The target was an ABC transporter from Spirochaetia, or possibly one domain of it, with this sequence: MEELRELLSRALSWADAHVSAEEVLTDYPAELQGRIIPGQNYSPYQLLEHLRIAQKDILDFSRSSSFRHLNWPADYWPEKPEPPDSEAWDRSMKEFRFDREEMTILIQDESKDLFEPFAHGTGQTLARQAILLIDHNAYHLGQMALFRKMQGDESRKLK

The starting design was a 64-residue minibinder: SDDFYEEVEELIKELVKEGDEEKVRGVIIILQEATYNDGRSEDSILELLRSAFDDDDSWIDYFQ

Here is the predicted structure of the unmutated complex.
């Protein structure tokens, strides 16, 4: 049981991987943050906010029977592609990292049974929420890494 | 889907009950890496996980 808590926590932080959320997200070119990605309906900023909002939703569900209900899809994506100010990207990253740590603390709390269904759920457990979060973060960070590479190639061509 | 995460959870729960910590680690790594690198479908990930149990060495090559 203690090993599972550690394994889940290490996965969230990418501790045993060759990549991390920080490597994908840090120093994202400011001029590209708000640009609609070719072939998509959203910008890198909208995707970062989706990562943050979805993670907070998973965390809030996992720790409270009174979590805020979100309306799909409008509440899970910001309406505008552009960051509202020059510090918005870093602010979103800070909140993402903070909530990730809060989830890790929850997972490592030995007083909580990882496999006990939440009273306010329909069968969800803390273990299942951790698995969901690991997968969701991996999926969209993989997308972000790809989009960042494509934008870099496009920027190089424009020089 | 909810069914996918339930299946992954049940697999992990069974492995923890058996005390097979190395396979638990393998399941988590396979899930994260396959999703990150390839955006694999849920069915493809489950198939890969099931293969890892039928052939003890197949999942090792995935993580090299």
């Amino acid at each position: 049981m203690e090993e599972l808590r550690e394994l889940l926590s290490r996965a969230l932080s990418w501790a045993d991987a060759h990549v991390s959320a920080e490597e994908v997200l840090t120093d994202y070119p400011a001029e590209l943050q708000g640009r609609i990605i070719p072939g998509q309906n959203y910008s890198p900023y909208q995707l970062l906010e989706h990562l943050r909002i979805a993670q907070k939703d998973i965390l809030d569900f996992s720790r409270s029977s009174s979590f805020r209900h979100l309306n799909w899809p409008a509440d899970y994506w910001p309406e505008k592609p552009e960051p509202p100010d020059s510090e918005a990207w870093d602010r979103s990253m800070k909140e993402f990292r903070f909530d990730r740590e809060e989830m890790t603390i929850l997972i490592q709390d030995e007083s909580k049974d990882l496999f006990e269904p939440f009273a306010h759920g329909t069968g969800q457990t803390l273990a299942r929420q951790a698995i969901l979060l690991i997968d969701h973060n991996a999926y969209h960070l993989g997308q972000m890494a790809l989009f960042r590479k494509m934008q870099g190639d496009e920027s190089r061509k424009l020089k | 889907s909810d069914d996918f995460y339930e299946e992954v959870e049940e697999l992990i729960k069974e492995l923890v009950k058996e005390g097979d910590e190395e396979k638990v680690r393998g399941v988590i790594i396979i899930l994260q890496e396959a999703t990150y690198n390839d955006g694999r479908s849920e069915d493809s990930i489950l198939e890969l996980l099931r293969s890892a149990f039928d052939d003890d060495d197949s999942w090792i090559d995935y993580f090299q």

The site was a mostly helical surface where two distant stretches of the target chain came together. Much of it was hydrophobic, including L4, L7, L8, W14, I131 and L141, with charges at E3, R128 and D135. Every structure and outcome described here was computed, not measured in an assay.

The binder laid two helices across this surface. On the first, Y5 hydrogen-bonded to the target's D135, E9 formed a salt bridge with the target's R128, and V8, I12 and V16 covered a hydrophobic strip. On the second, V24 and I28 met the target's L7, while Q32, T35 and Y36 sat farther along, around the target's W14 and A138. A script chose the edits and applied each set to the running best.

The first design made one edit, E21F, early in the binder's second helix. The variant's predicted grip on the target was tighter than before. The original glutamate had rested against the target's E3, putting two negative charges side by side. Phenylalanine touched the same residue without bringing a charge, so relief of that repulsion was the likely source of the gain. E21F was carried forward into the new running best.

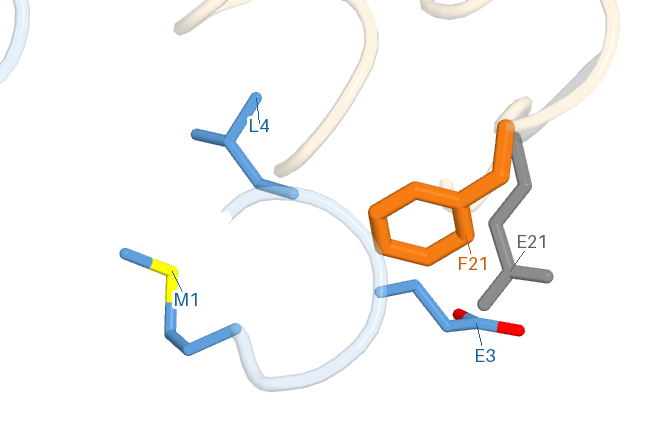
E21F is shown beside the target's M1, E3 and L4, with the old side chain in gray, the new one in orange and target residues in blue. Only one of the repeated predictions is pictured each time, with dashes for its possible hydrogen bonds; the description keeps to bonds found in a majority of the models.

Bearing K13R in the first helix and T35S in the second, the binder was predicted to bind far less strongly. K13 had leaned on the target's F115, while T35 had hydrogen-bonded to D135 and nestled against A138 and Y139. The variant could not be placed reliably on the target, leaving no new contacts to read. Serine keeps threonine's hydroxyl but lacks its methyl group, which may have mattered for filling this spot, though the paired edits left the cause open.

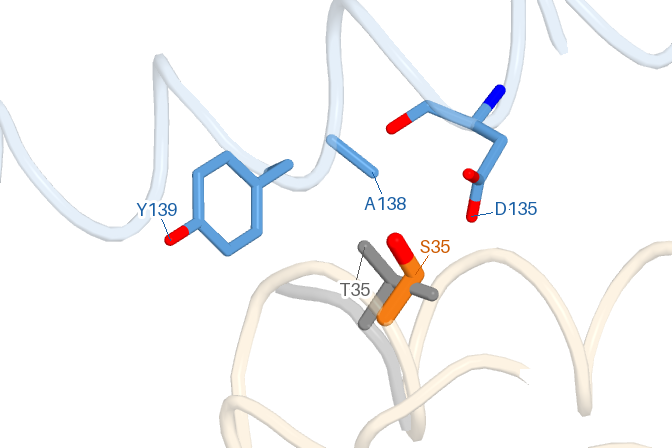
T35S is shown near the target's D135, A138 and Y139, with the variant laid onto the earlier design's pose.

Relative to the running best, T35Y together with G39F made the modelled interaction much weaker. The tyrosine kept the hydrogen bond to the target's D135. In the loop after the second helix, where glycine had only grazed the target's Y139, phenylalanine lay against Y139, G142 and Q143. However, the binder's Q32 lost the target's I134, and its Y36 lost W14 and A138 while picking up H18. The added bulk may have pushed these residues out of a better fit, and replacing a flexible glycine may have strained the loop.

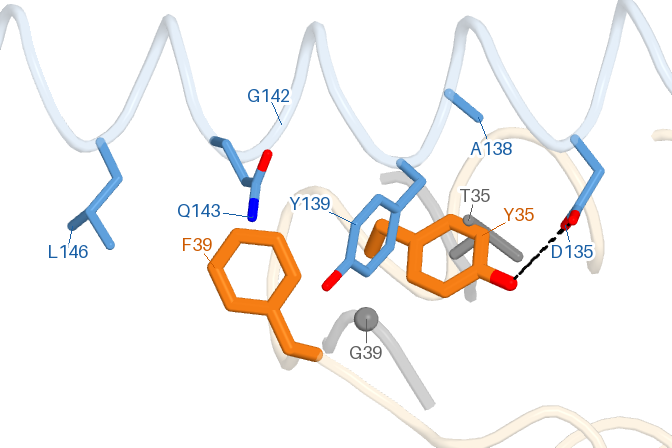
T35Y and G39F are shown with the target's D135, A138, Y139, G142 and Q143.

With Y5H and Y36F in place, computed binding was about the same as for the running best. Histidine no longer reached the target's R128, but it stayed against I131 and L132 and preserved the hydrogen bond to D135. Phenylalanine occupied the same hydrophobic patch as Y36, among the target's W14, V19 and L141. Each replacement apparently retained the useful chemistry: a hydrogen-bonding ring at position 5 and an aromatic face at 36. Neither was carried forward.

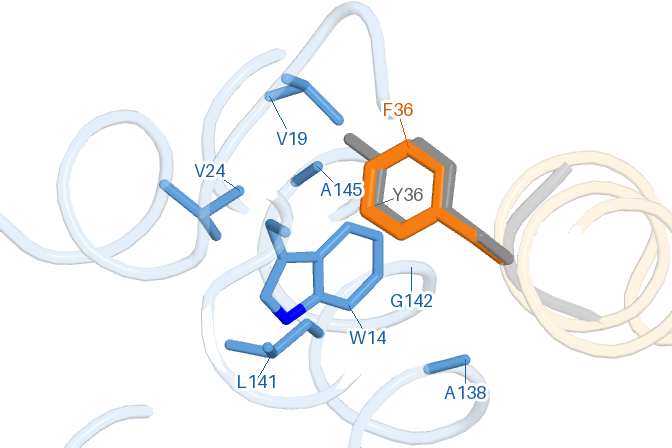
Y36F is shown among the target's W14, V19, V24, A138 and L141.

F21Y and Y36F in the binder, when compared with the running best, produced roughly equivalent predicted binding. Y21 kept the contact with the target's E3, added L4 and hydrogen-bonded to the backbone of M1. F36 stayed in its patch, although it lost the target's A145, and the binder's I28 slipped off L8. A new hydrogen bond need not pay, perhaps because both partners give up water to form it. The running best stayed as it was.

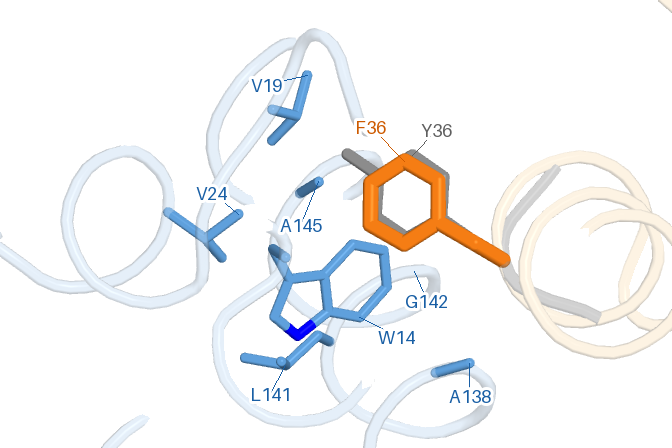
Y36F is shown with the target's W14, V19, L141, G142 and A145.

The next design paired K13R with Y36F, and its modelled grip was neither noticeably tighter nor looser than before. Arginine rested on the target's F115 just as lysine had, and phenylalanine again sat against W14, V19 and L141. The edits were not kept, but they were informative. The hydroxyl of Y36 looked dispensable, and the tolerance of K13R here pointed to T35S as the likelier cause of the earlier large loss.

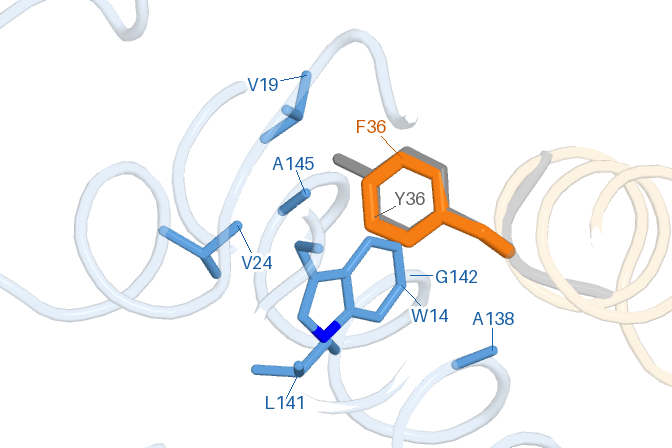
Y36F is shown against the target's W14, V19, V24 and L141.

Carrying Y5W and R25A, the binder was expected to bind much less strongly. Y5 had fitted among the target's R128, I131, L132 and D135, and R25 had lain against L7. No trustworthy arrangement emerged for the variant. Tryptophan is bulkier than tyrosine or histidine and places its hydrogen-bond donor differently, while alanine removes most of arginine's reach. Either change, or both, could have been responsible.

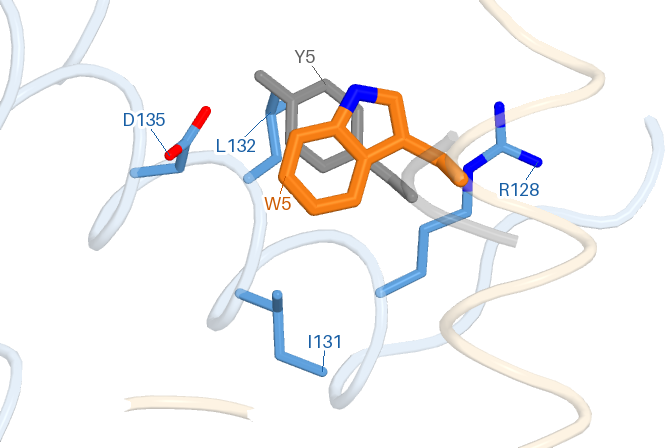
Y5W is shown beside the target's R128, I131, L132 and D135.

Relative to the running best, V24D and Q32Y, both in the second helix, made the predicted interaction far weaker. The binder's V24 had touched the target's L7, and Q32 had hydrogen-bonded to the backbone of A11 while contacting W14 and I134. With the variant's position uncertain, only chemistry offered an explanation. Aspartate would put a charge against a leucine, and a rigid tyrosine might not reproduce the bond made by a slender, flexible glutamine.

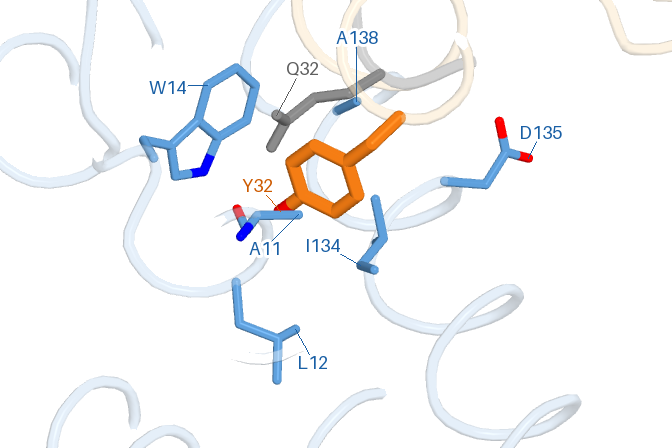
Q32Y is shown near the target's A11, W14 and I134, with the variant superimposed on the earlier design's pose.

With Y5D and L31V in place, computed binding was much weaker than for the running best. D5 still touched the target's R128 and L132, but it lost I131 and the hydrogen bond to D135. The shorter V31 scarcely reached D135, which leucine had covered, and the binder's E42 now lay close to that same negative charge. The design seemed to have stripped D135 of its partners while making its surroundings more acidic.

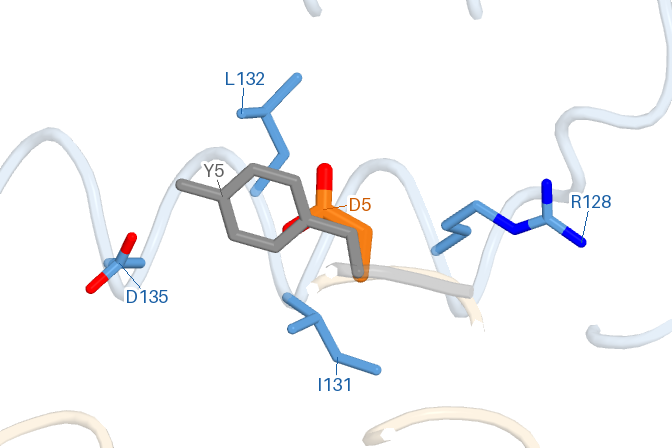
Y5D is shown with the target's R128, I131, L132 and D135.

K13L and Y36W, compared with the running best, produced far looser predicted binding. K13 had contacted the target's F115, and Y36 had filled the patch running from W14 and V19 to G142 and A145. The new complex was too uncertain to show what replaced those contacts. Since phenylalanine had been accepted at 36, tryptophan's larger ring system may have been too big, although an effect of the leucine could not be excluded.

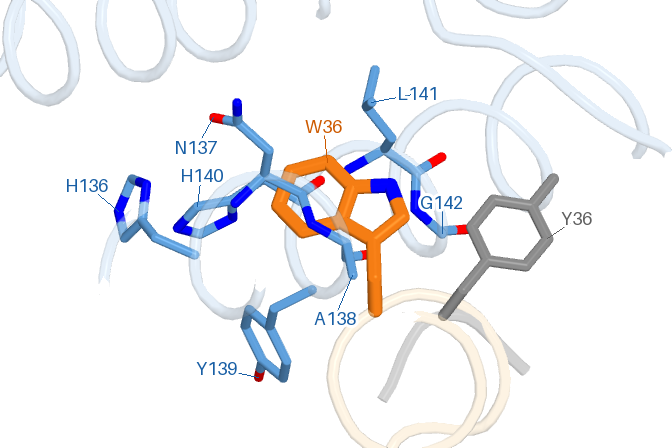
Y36W is shown near the target's A138, Y139, L141 and G142, with the variant laid onto the earlier design's pose.

Another design combined K13R with Y36K, and its predicted grip was far looser than before. It too lacked a dependable placement, but the comparison was cleaner, because K13R had been harmless alongside Y36F. That implicated the lysine at 36. A flexible, charged side chain was probably a poor substitute for a flat ring against the target's W14, V19 and L141.

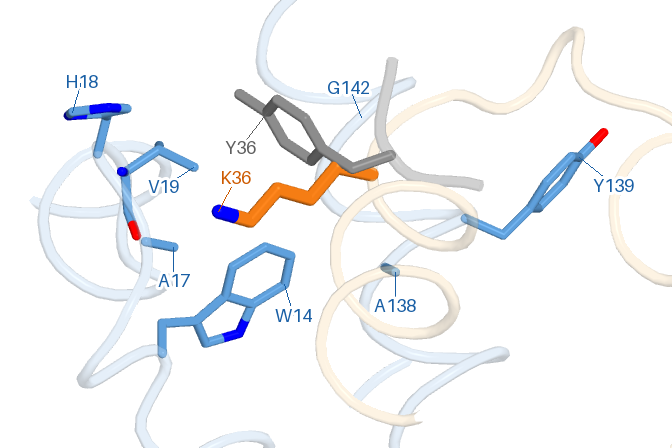
Y36K is shown near the target's W14, V19, A138 and G142, with the variant overlaid on the earlier design's pose.

Bearing I28F and T35R, both in the second helix, the binder was predicted to bind more strongly. Isoleucine had touched the target's L7 and L8, and phenylalanine extended that hydrophobic coverage to L4 and A11. Arginine kept threonine's contacts with A138 and Y139 while replacing the hydrogen bond to D135 with a salt bridge.

Elsewhere, the binder's R25 gained a salt bridge with the target's D16 and F21 reached L7, although I12 lost the target's I131 and Y36 lost A138. Both edits made chemical sense, one covering more nonpolar surface and the other pairing opposite charges, but neither was tried alone, so the credit could not be divided. Both joined E21F in the new running best.

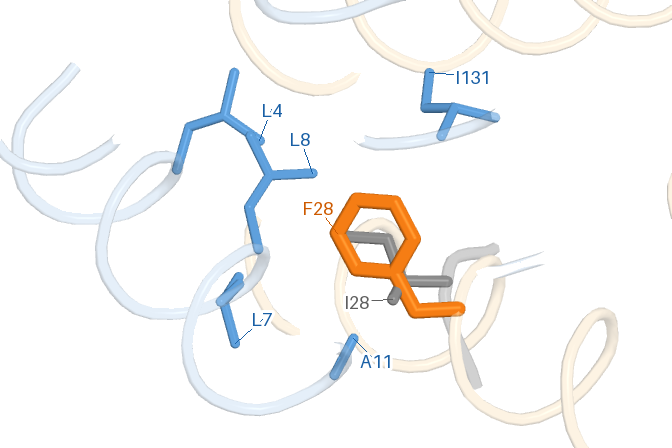
I28F is shown among the target's L4, L7, L8, A11 and I131.

Relative to this running best, F21Y made the modelled interaction neither appreciably stronger nor weaker. Tyrosine retained the target's E3 and L7, and once more added L4 and a hydrogen bond to the backbone of M1. With the edit now isolated, those additions brought no clear benefit. Either uncharged ring apparently served at this position, and F21 stayed.

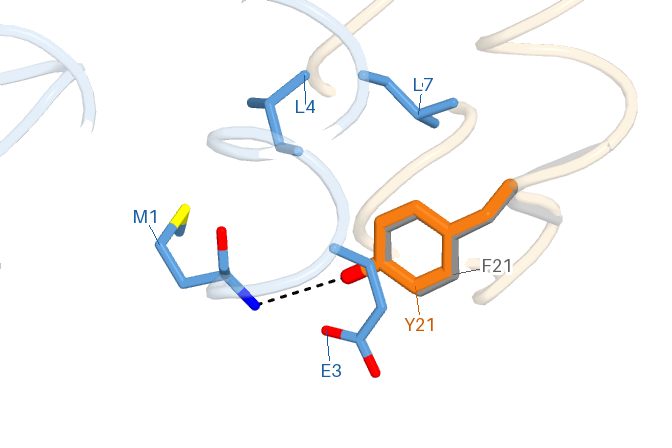
F21Y is shown beside the target's M1, E3, L4 and L7.

With V8E in the first helix, predicted binding was far weaker than for the running best. Valine had sat against the target's I131, and the glutamate variant found no convincing position on the target. The likely problem was the cost of taking a charge out of water and pressing it against a hydrocarbon side chain. Even a modest-looking contact could mark a very sensitive position.

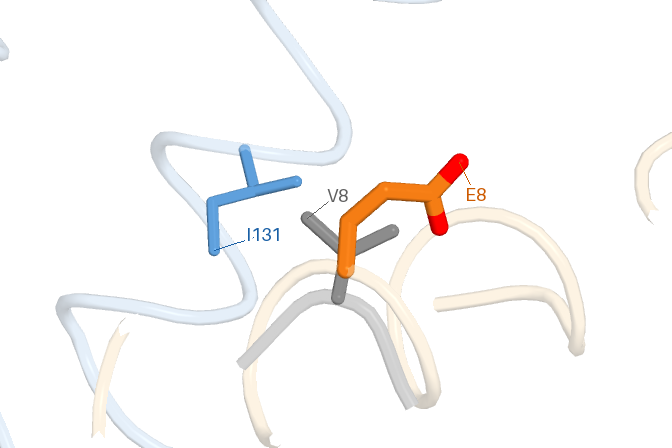
V8E is shown next to the target's I131, with the variant laid onto the earlier design's pose.

R25E and I29R, a turn apart on the second helix, produced computed binding about equivalent to that of the running best. E25 still touched the target's L7, but the salt bridge with D16 gave way to a pairing of like charges. R29 only brushed D16, where isoleucine had made firmer contact. These contacts suggested a loss and did not explain the result. The D16 salt bridge may simply have contributed little. Neither edit was kept.

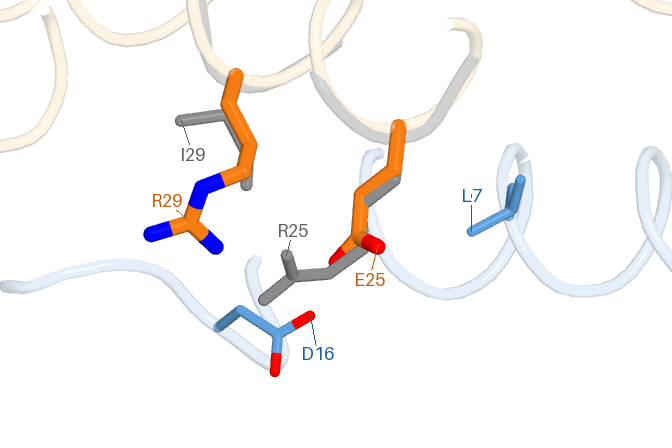
R25E and I29R are shown with the target's L7 and D16.

The variant with E33K and R35S had a much looser predicted grip than the running best. E33 had only skimmed the target's A17, and lysine made no consistent contact there. S35 hydrogen-bonded to D135 and still touched A138 and Y139, but it gave up the salt bridge and the close packing against D135. The binder's E9 also lost its packing on the target's R128. Serine at 35 had now appeared in two large losses, suggesting that it was too small for the spot, although it was never tested alone.

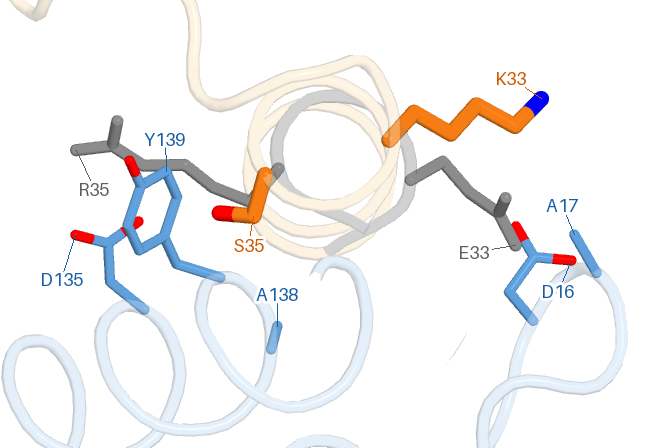
R35S and E33K are shown with the target's D16, A17, D135, A138 and Y139.

The best design overall carried E21F, I28F and T35R. Its interface was modelled with confidence, and it was predicted to bind more strongly than the start. Its sequence was: SDDFYEEVEELIKELVKEGDFEKVRGVFIILQEARYNDGRSEDSILELLRSAFDDDDSWIDYFQ

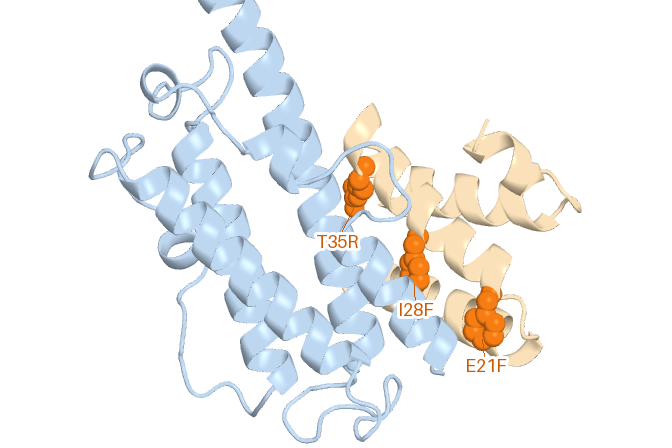
The whole final complex is shown with the target in pale blue, the binder in pale orange and the side chains that differ from the start as orange spheres.

Taken together, the predictions favored a binder that covered the target's hydrophobic surface and gave D135 good partners. At binder position 5, that meant a moderately sized ring able to hydrogen-bond, either tyrosine or histidine. At 35, threonine served, and arginine did better when accompanied by phenylalanine at 28, which spread across the target's L4, L7, L8 and A11. Position 36 suited tyrosine or phenylalanine, as did position 21, where an uncharged ring was preferable to an acid beside the target's E3. The best design also retained valines at 8 and 24, leucine at 31 and glutamine at 32.

The clearest things to avoid were charges on the hydrophobic face, especially glutamate at 8 and lysine at 36, and probably aspartate at 24. Paired edits also cast doubt on aspartate at 5, tryptophan at 5 or 36, and serine or tyrosine at 35. The polar contacts with the target's M1 and D16 appeared to matter little. Predicted binding was best with snug nonpolar side chains over the target's leucines and I131, an aromatic ring beside W14, and a hydrogen-bond donor and a positive charge facing D135.